# Side-chain requirements of a minibinder against a molybdopterin synthase sulfur carrier subunit

The target is the sulfur carrier subunit of molybdopterin synthase from Bacteroidota: MPTLIIPTPLRKFTDSQGTFSAPADTVKSLLASLAEAHPGLKPHLFEDSGALRSFIRVYVGDEDIHALQGEDTPLDGRDDVSIIPAIAGGVGRSIL

The starting binder is a helical minibinder of 64 residues: SKREVKRLKKKVLMLLAEMLDEVEEFFKRNGLSEEAYEEIKKVFETAEERIIEVFERLLRRAED

Structure prediction before any mutation:
């Protein structure tokens, strides 16, 4: 199962857990599984439309998914996925 | 190498977010001024933007 690394600012919404693992074929399905497991995290990751918030950066390994296939980027069981909130663009409220 | 530069960029961005989170938590816990926190956040925003520009320049040169 791929492993999602939860950034420190979001751990208050994941029962202080620093990692999350679930069966997932893509970045999109892994993020959806995370939000389902931790519903309080949803508004910090997603807009009401379901789109990922613009200040949320997502990496597979050391590569930003914008340089890959975006949310459709395929994952395997050895992949590490990182969420890194941008400081610029945290309009309205920091995820802090 | 280009891979090592990308790794460093990711790490620096992660650390900036973590540092600002710690500042915010301290301000909230101690009832400190939200206005003062926002001043610190603006410095972090500017630093983040400028650091990204430097890394992007380094990565462009590595491709040449």
């Amino acid at each position: 199962m791929p492993t999602l690394i939860i950034p420190t600012p979001l751990r208050k919404f994941t029962d202080s857990q620093g990692t999350f693992s679930a069966p997932a074929d893509t970045v999109k399905s892994l993020l959806a599984s995370l939000a389902e497991a931790h519903p309080g995290l949803k508004p910090h990751l997603f807009e009401d439309s379901g789109a990922l918030r613009s200040f949320i950066r997502v990496y597979v390994g050391d590569e930003d998914i914008h340089a890959l296939q975006g949310e459709d980027t395929p994952l395997d069981g050895r992949d590490d996925v990182s969420i890194i909130p941008a400081i610029a663009g945290g309009v309205g409220r920091s995820i802090l | 190498s280009k891979r090592e530069v990308k790794r460093l960029k990711k790490k620096v961005l992660m650390l900036l977010a973590e540092m600002l989170d710690e500042v915010e938590e301290f301000f909230k816990r101690n009832g400190l001024s939200e206005e003062a926190y926002e001043e610190i956040k603006k410095v972090f925003e500017t630093a983040e933007e400028r650091i990204i520009e430097v890394f992007e320049r380094l990565l462009r040169r590595a491709e040449d």

The site has a largely nonpolar centre, formed by target Ile84 to Ala88. Around it lie a strand surface bearing Arg57, Tyr59 and Ser82, an acidic loop containing Asp62 and Glu63, a helical patch of Thr8, Pro9 and Lys12, and the target's C-terminal tail. The binder's first helix runs from the acidic loop to the helical patch, while its second helix covers target Ile87 and Ala88.

All structures and effects on binding described here are predicted by computation, and none has been measured. Each design introduces one or two substitutions into the parent sequence, meaning the best binder so far, and is compared with it.

## The surface around target Ile84 and Ile87

The first design carries M14I, which is predicted to leave binding essentially unchanged. Met14, in the binder's first helix, rests against target Ile84, and isoleucine does the same, although binder Lys10 loses its own contact with that residue. Either nonpolar side chain appears adequate, and the starting binder remains the parent sequence.

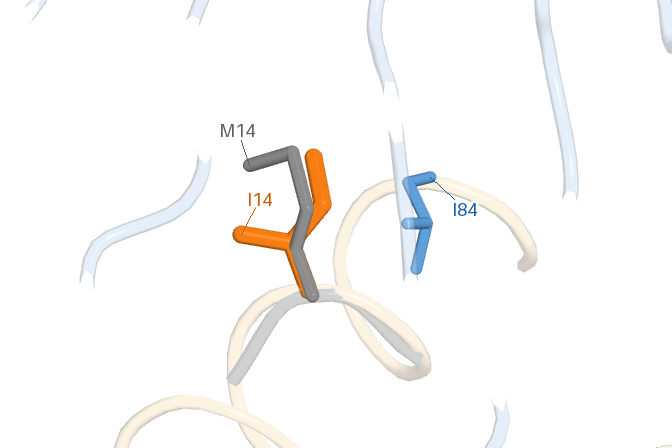
M14I beside target Ile84, with the old side chain in gray, the new one in orange and target residues in blue. The close-ups each come from a single predicted structure, whose polar contacts are dashed; the text follows the consensus of the predictions, so the two can differ.

F44W, in the second helix, is predicted to diminish binding and is not retained. Both phenylalanine and tryptophan lie against target Ile87. The larger indole finds no additional partner, so it may simply be harder to accommodate.

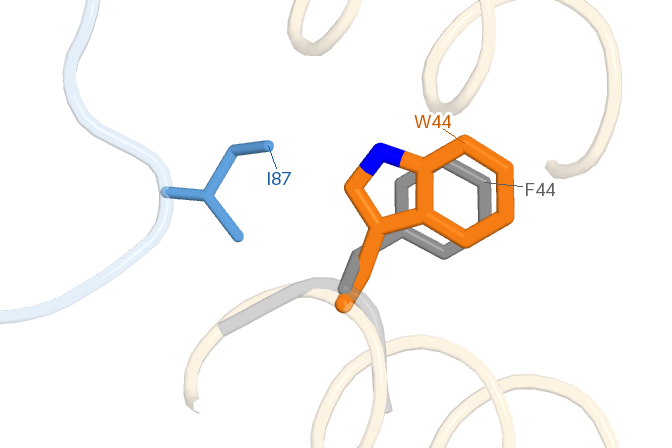
F44W and the neighbouring target residue Ile87.

Combining A17R with K28D is also predicted to diminish binding. Binder Ala17 only grazes the target, whereas arginine reaches across target Pro85 and Ile87, and binder Asp28 forms a new salt bridge with target Arg93. However, binder Asp21 and Glu25 lose their salt bridges to target Lys12, and binder Glu18 no longer rests on target Thr8. Losses at the helical patch may outweigh the gains, and neither substitution is kept.

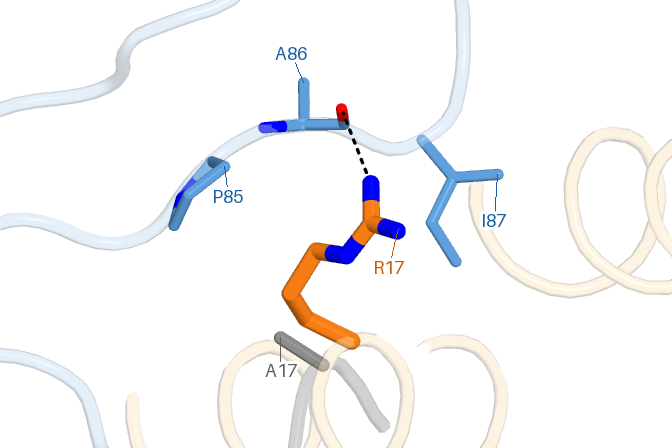
A17R with target Pro85, Ala86 and Ile87.

The next design pairs M14I with E45K and is predicted to boost binding. Position 14 still meets target Ile84, and binder Lys45 lies along target Ile87 and Ala88 as the glutamate did. Binder Lys41 gains a hydrogen bond to the backbone of target Leu96, while binder Glu48 loses one to target Ala88. Since M14I alone is neutral, E45K probably supplies the benefit, though its own contacts do not show why. Both substitutions enter the parent sequence.

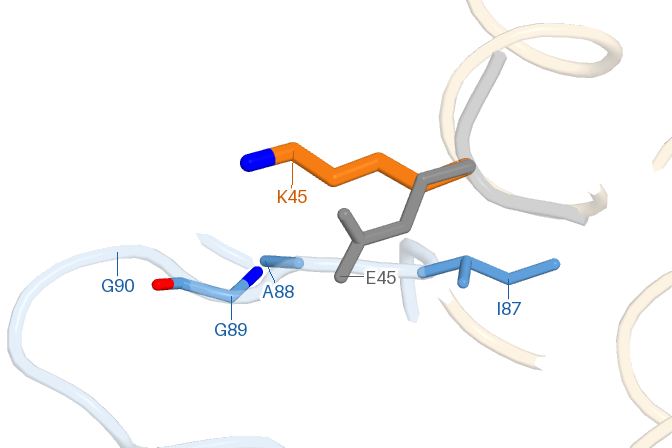
E45K alongside target Ile87, Ala88, Gly89 and Gly90.

Introducing D21E with the reversion I14M is predicted to diminish binding, so the parent sequence stands. Methionine keeps the contact with target Ile84. The longer acid at position 21 stays on target Pro9 and forms a salt bridge with target Lys12, but binder Lys28 now lies near that same positive charge. Binder Glu18 also loses its hydrogen bond to target Thr8, and binder Leu20 leaves target Leu96. An added salt bridge need not improve the interface as a whole.

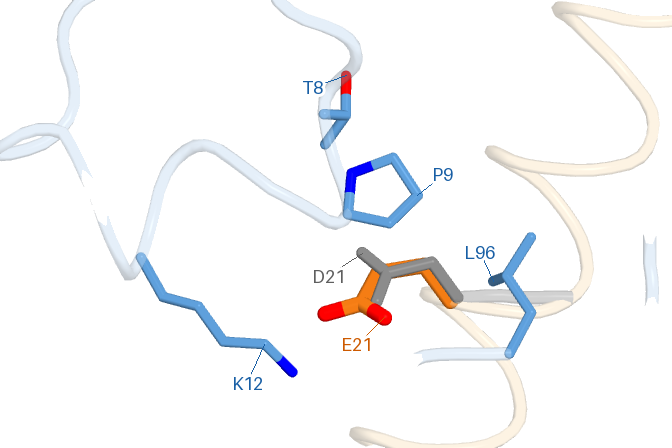
D21E among target Thr8, Pro9, Lys12 and Leu96.

## Target Arg57 and the backbone at Ile87

Together, L20Y and E48V are predicted to diminish binding sharply and are discarded. Glu48, in the binder's second helix, forms a salt bridge with target Arg57 and accepts a hydrogen bond from the backbone of target Ile87. Valine can do neither, offering only nonpolar contact with target Ile87 and Ala88. Binder Tyr20 keeps the leucine's contact with target Ile87 but not with Leu96. The missing carboxylate is a plausible cause, although its effect is not isolated.

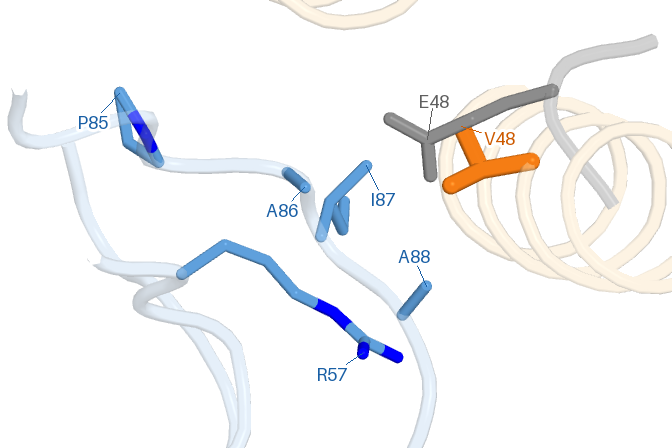
E48V with target Arg57 and the segment from Pro85 to Ala88.

Pairing L20Y with E48Y is likewise predicted to diminish binding greatly. Binder Tyr48 touches target Ile87 without reproducing the glutamate's polar interactions, and binder Leu13 again parts from target Arg57. A large aromatic thus appears no better a replacement than valine, but the shared L20Y could contribute to both results. The parent sequence is unchanged.

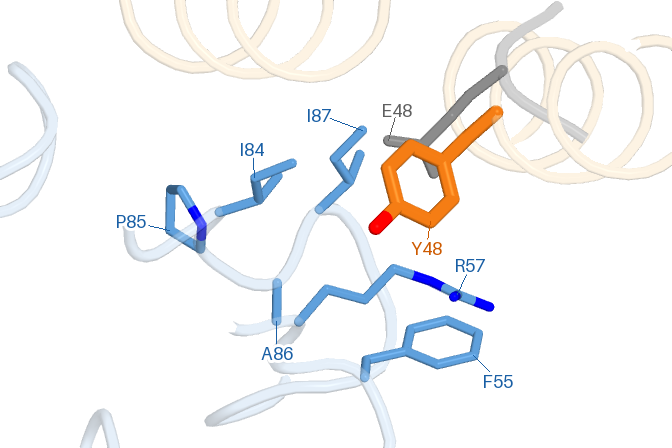
E48Y among target Phe55, Arg57 and Ile84 to Ile87.

## The acidic loop, the tail and the surface between them

A design bearing K6Y and E24K, at opposite ends of the first helix, is predicted to diminish binding and is set aside. Binder Lys6 pairs with target Glu63, whereas tyrosine only brushes target Asp62. Binder Lys24 gains a hydrogen bond to the backbone of target Ile95, where the glutamate had made little contact with the tail. That bond may be too little to offset the lost charge pair, or the lysine may itself be unfavourable.

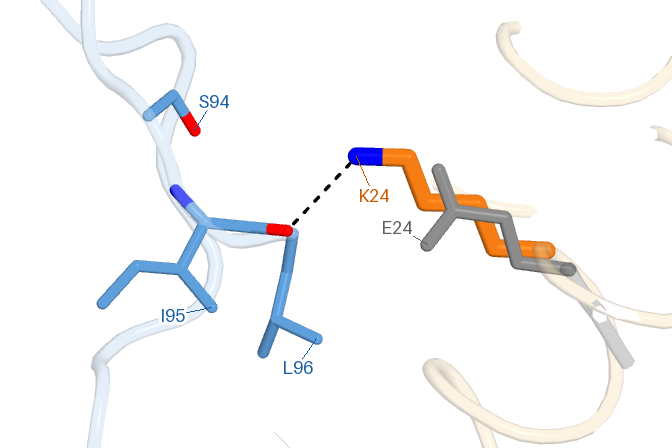
E24K beside target Ser94, Ile95 and Leu96.

L16S alone is predicted to diminish binding severely and is rejected. Leucine and serine both make only marginal contact with target Ile87, and the separation of binder Leu20 from target Leu96 hardly explains so large an effect. Leu16 may instead support the binder's own helical structure, a role for which small, polar serine is poorly suited.

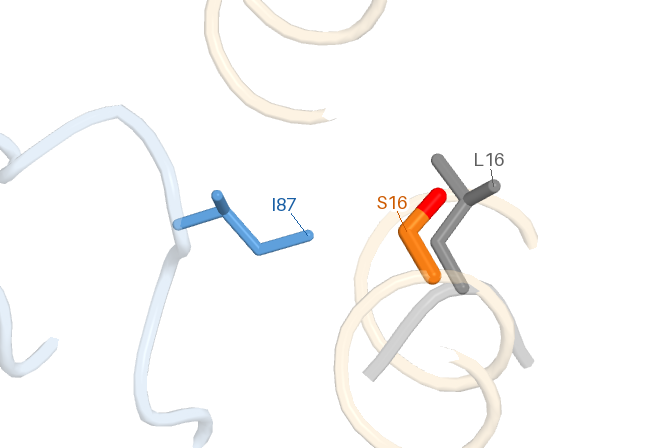
L16S near target Ile87.

K6H with E24I is predicted to diminish binding, and neither is carried forward. Histidine, shorter than lysine and mostly uncharged at neutral pH, loses the salt bridge to target Glu63, while binder Ile24 settles against target Leu96. Both replacements of binder Lys6 therefore suggest that the acidic loop favours a positive partner, with the caveat that position 24 changes each time.

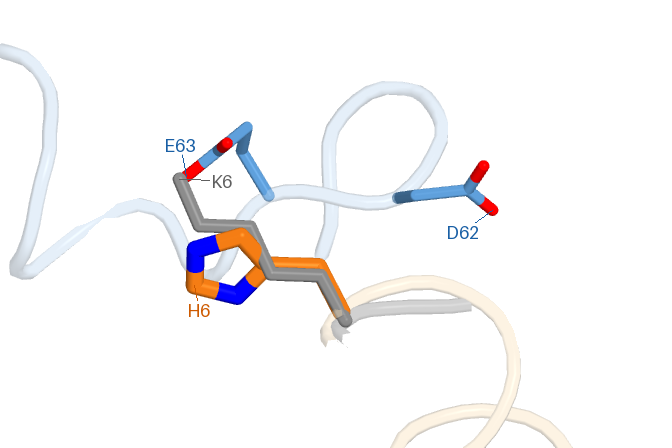
K6H facing target Asp62 and Glu63.

The combination of K10Y and E48I is predicted to diminish binding drastically. In the parent sequence, which is retained, Lys10 lies on target Tyr59, pairs with Asp62, and donates hydrogen bonds to Ser82 and the Gly61 backbone. The variant cannot be placed reliably on the target, so its contacts are unknown. Removing the ammonium group of binder Lys10 and the carboxylate of binder Glu48 probably deprives each helix of a polar anchor.

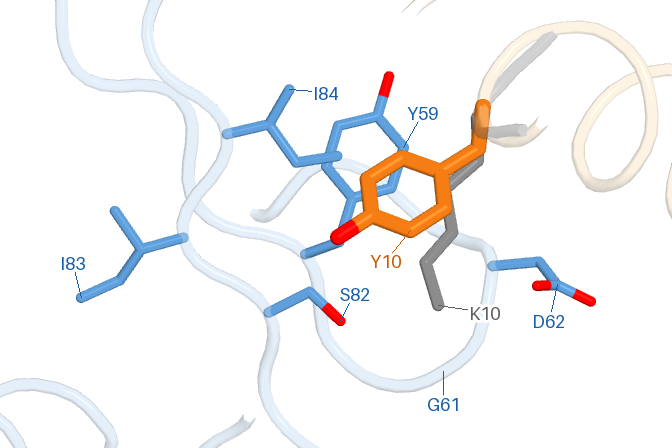
K10Y, laid onto the pose of the parent sequence, with target Tyr59, Gly61, Asp62 and Ser82 to Ile84.

L16R and E24Q are jointly predicted to diminish binding and are not adopted. Unlike leucine, binder Arg16 engages the target directly, hydrogen bonding to the Pro85 backbone and lying against Ile87, while binder Gln24 remains peripheral. Yet binder Leu13, Phe44 and Lys45 lose contact with target Arg57, Ile87 and Ala88, respectively. The arginine may win its interactions at the expense of the surrounding fit.

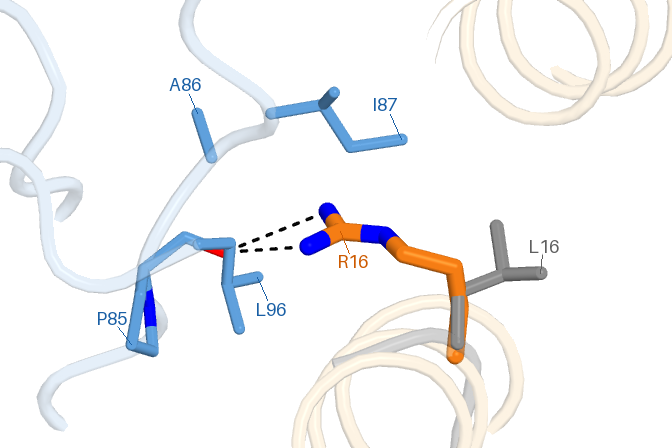
L16R with target Pro85, Ala86, Ile87 and Leu96.

A more conservative pair, E24N and E48D, is predicted to diminish binding as well. Binder Asn24 has no stable partner on the target. Binder Asp48 preserves the salt bridge with target Arg57 but gives up both the backbone hydrogen bond and the side-chain contact at target Ile87. Reach, as well as charge, seems to matter at position 48, and the parent sequence keeps both glutamates.

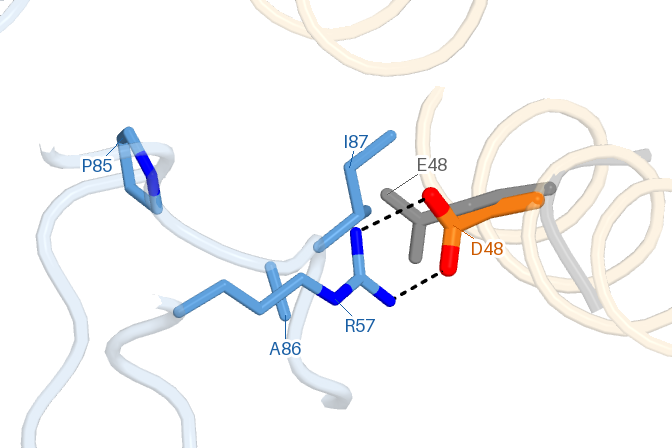
E48D with target Arg57, Pro85, Ala86 and Ile87.

## The binder's first helix, from target Tyr59 to Pro9

On its own, D21I is predicted to diminish binding markedly and is dropped. Isoleucine retains the aspartate's contact with target Pro9 and adds target Leu96, but binder Leu13 separates from target Arg57 and binder Lys45 from target Ala88. These distant losses suggest that a side chain branching close to the backbone shifts how the binder sits.

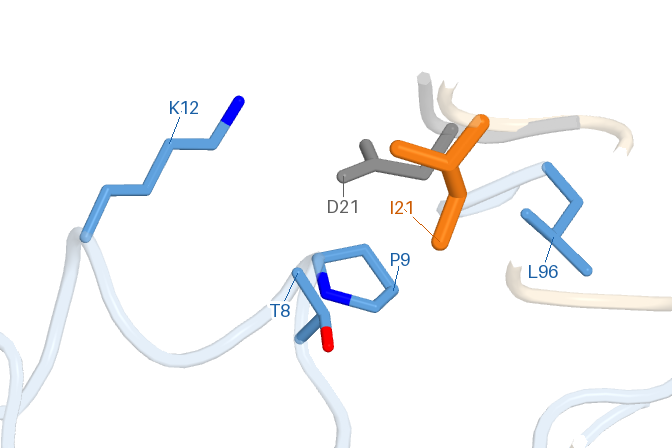
D21I among target Thr8, Pro9, Lys12 and Leu96.

With K9Y and A17I, predicted binding stays about the same. Position 9 only skims target Tyr59 with either side chain, while binder Ile17 meets target Ile84, Pro85 and Leu96 more fully than alanine does. There appears to be room for a larger nonpolar residue, but the pair brings no net benefit and does not enter the parent sequence.

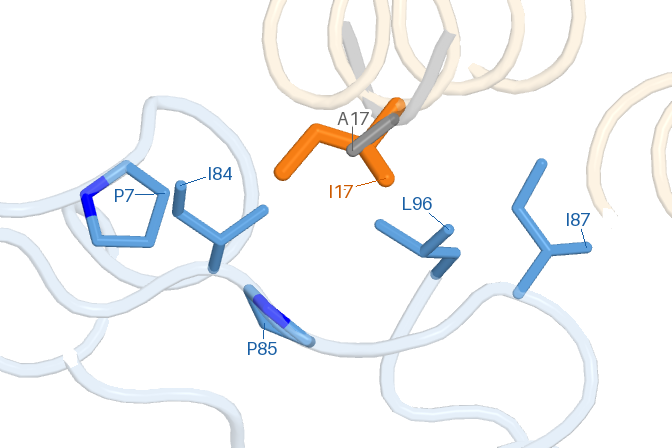
A17I with target Pro7, Ile84, Pro85, Ile87 and Leu96.

The design containing L13V and L16Q is predicted to diminish binding substantially and is discarded. No dependable bound arrangement emerges, so any explanation rests on the parent sequence. There, Leu13 leans on target Arg57, which the shorter valine may not reach. Glutamine also makes position 16 polar, as serine and arginine did, and either substitution could be responsible.

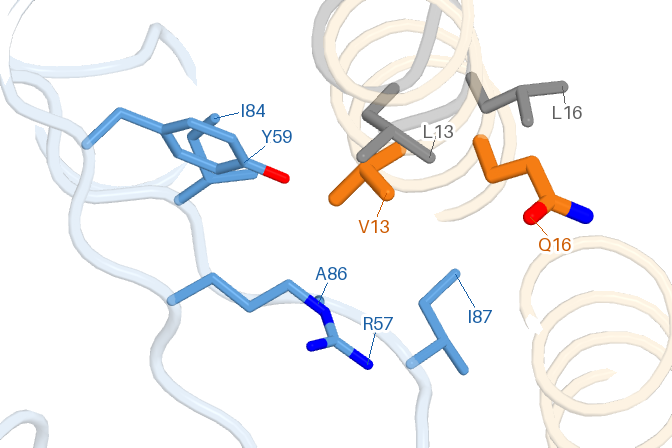
L13V and L16Q with target Arg57, Tyr59, Ile84, Ala86 and Ile87.

On its own, D21Y is predicted to boost binding. Where aspartate contacts target Pro9, tyrosine covers both Thr8 and Pro9. Aromatic rings often sit favourably against proline, which may explain why tyrosine helps where isoleucine does not: shape seems to count for more than hydrophobicity alone. The gain comes even though binder Lys28 approaches target Lys12 and binder Leu20 leaves target Leu96. Tyr21 joins the parent sequence.

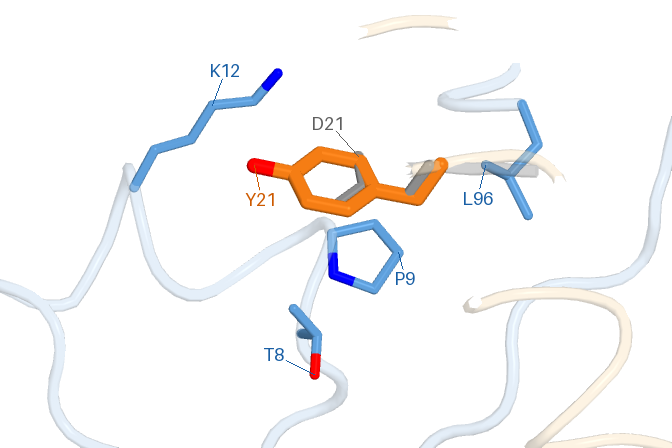
D21Y among target Thr8, Pro9, Lys12 and Leu96.

## Polar contacts at target Thr8, Arg93 and Arg57

Shortening two acids through E18D and E24D is predicted to boost binding, and this design becomes the parent sequence. Binder Asp18 keeps the hydrogen bond to target Thr8 with less side-chain contact. Binder Asp24 forms a salt bridge with target Arg93, whereas the glutamate only grazed target Ile95. Binder Tyr37 also engages target Arg93 and the Leu96 backbone, and binder Leu20 regains target Leu96. A better-held tail is a likely explanation, though the two substitutions are not tested separately.

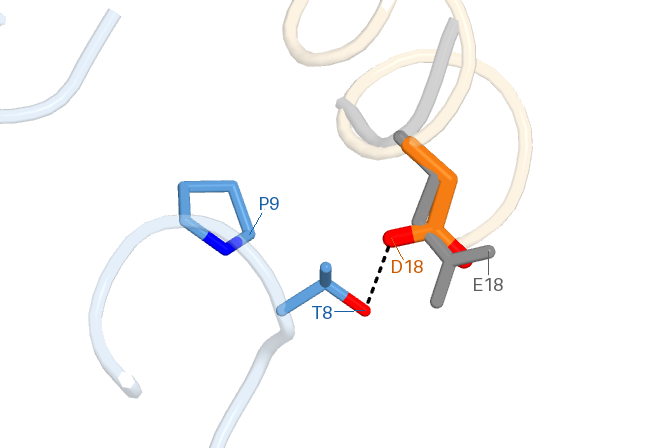
E18D beside target Thr8 and Pro9.

In the second helix, K45D with E48D is predicted to diminish binding strongly and is not retained. Binder Asp45 stays against target Ile87 and Ala88 and gains a hydrogen bond to the Ala88 backbone. Binder Asp48 still pairs with target Arg57 but loses the glutamate's hydrogen bonds to the backbone of target Ile87 and Ala88. Binder Leu13 also leaves target Arg57, and the hold on target Leu96 loosens. The shorter reach at position 48 and the return of an acid to position 45 may both contribute.

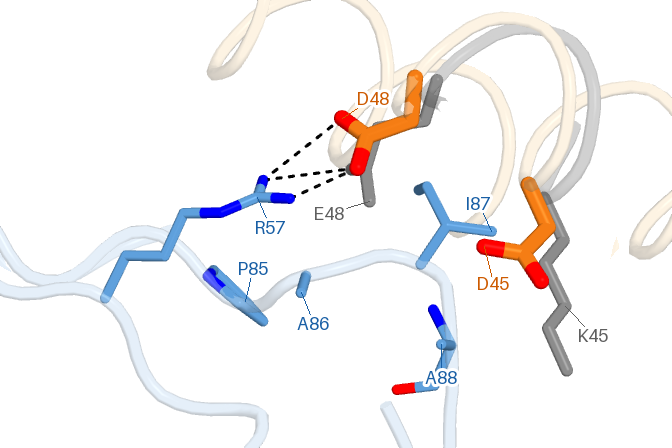
E48D and K45D with target Arg57 and Pro85 to Ala88.

## The interface as a whole

The best design carries M14I, E18D, D21Y, E24D and E45K, and is predicted to bind far better than the starting binder: SKREVKRLKKKVLILLADMLYEVDEFFKRNGLSEEAYEEIKKVFKTAEERIIEVFERLLRRAED

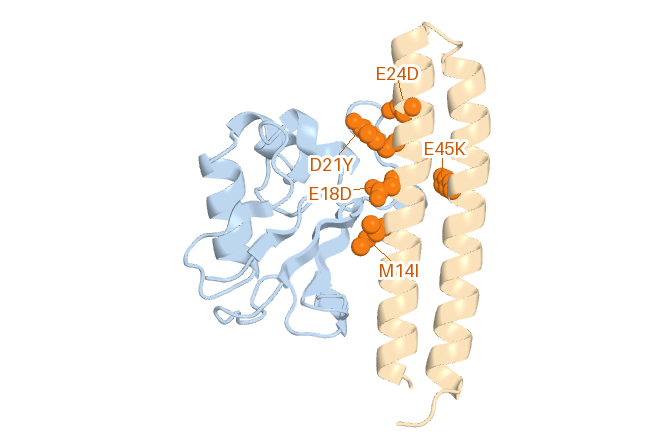
The whole final complex, with the target in pale blue, the binder in pale orange and the side chains that differ from the start as orange spheres.

The predictions favour a nonpolar centre flanked by precisely placed charges. Binder Ile14, for which methionine serves comparably, covers target Ile84, while binder Leu20 and Phe44 meet target Ile87. Glutamate at position 48 has the length to reach both target Arg57 and the backbone at Ile87 and Ala88. Every design replacing it fares worse, although each carries a second substitution. The contact between binder Leu13 and target Arg57 also disappears in many poorer designs. At the acidic loop, the best design retains the positive charges of binder Lys6, Arg7 and Lys10, of which Arg7 is never varied.

Around this centre, the predictions favour tyrosine at binder position 21 against target Thr8 and Pro9, lysine at 45, and aspartates at 18 and 24, taken together, facing target Thr8 and Arg93. They argue against replacing binder Leu16 with a polar residue, however little target contact it makes, and against isoleucine at 21 or tryptophan at 44. They also disfavour substitutions that add a local contact while displacing the binder from target Arg57 and the segment around Ile87.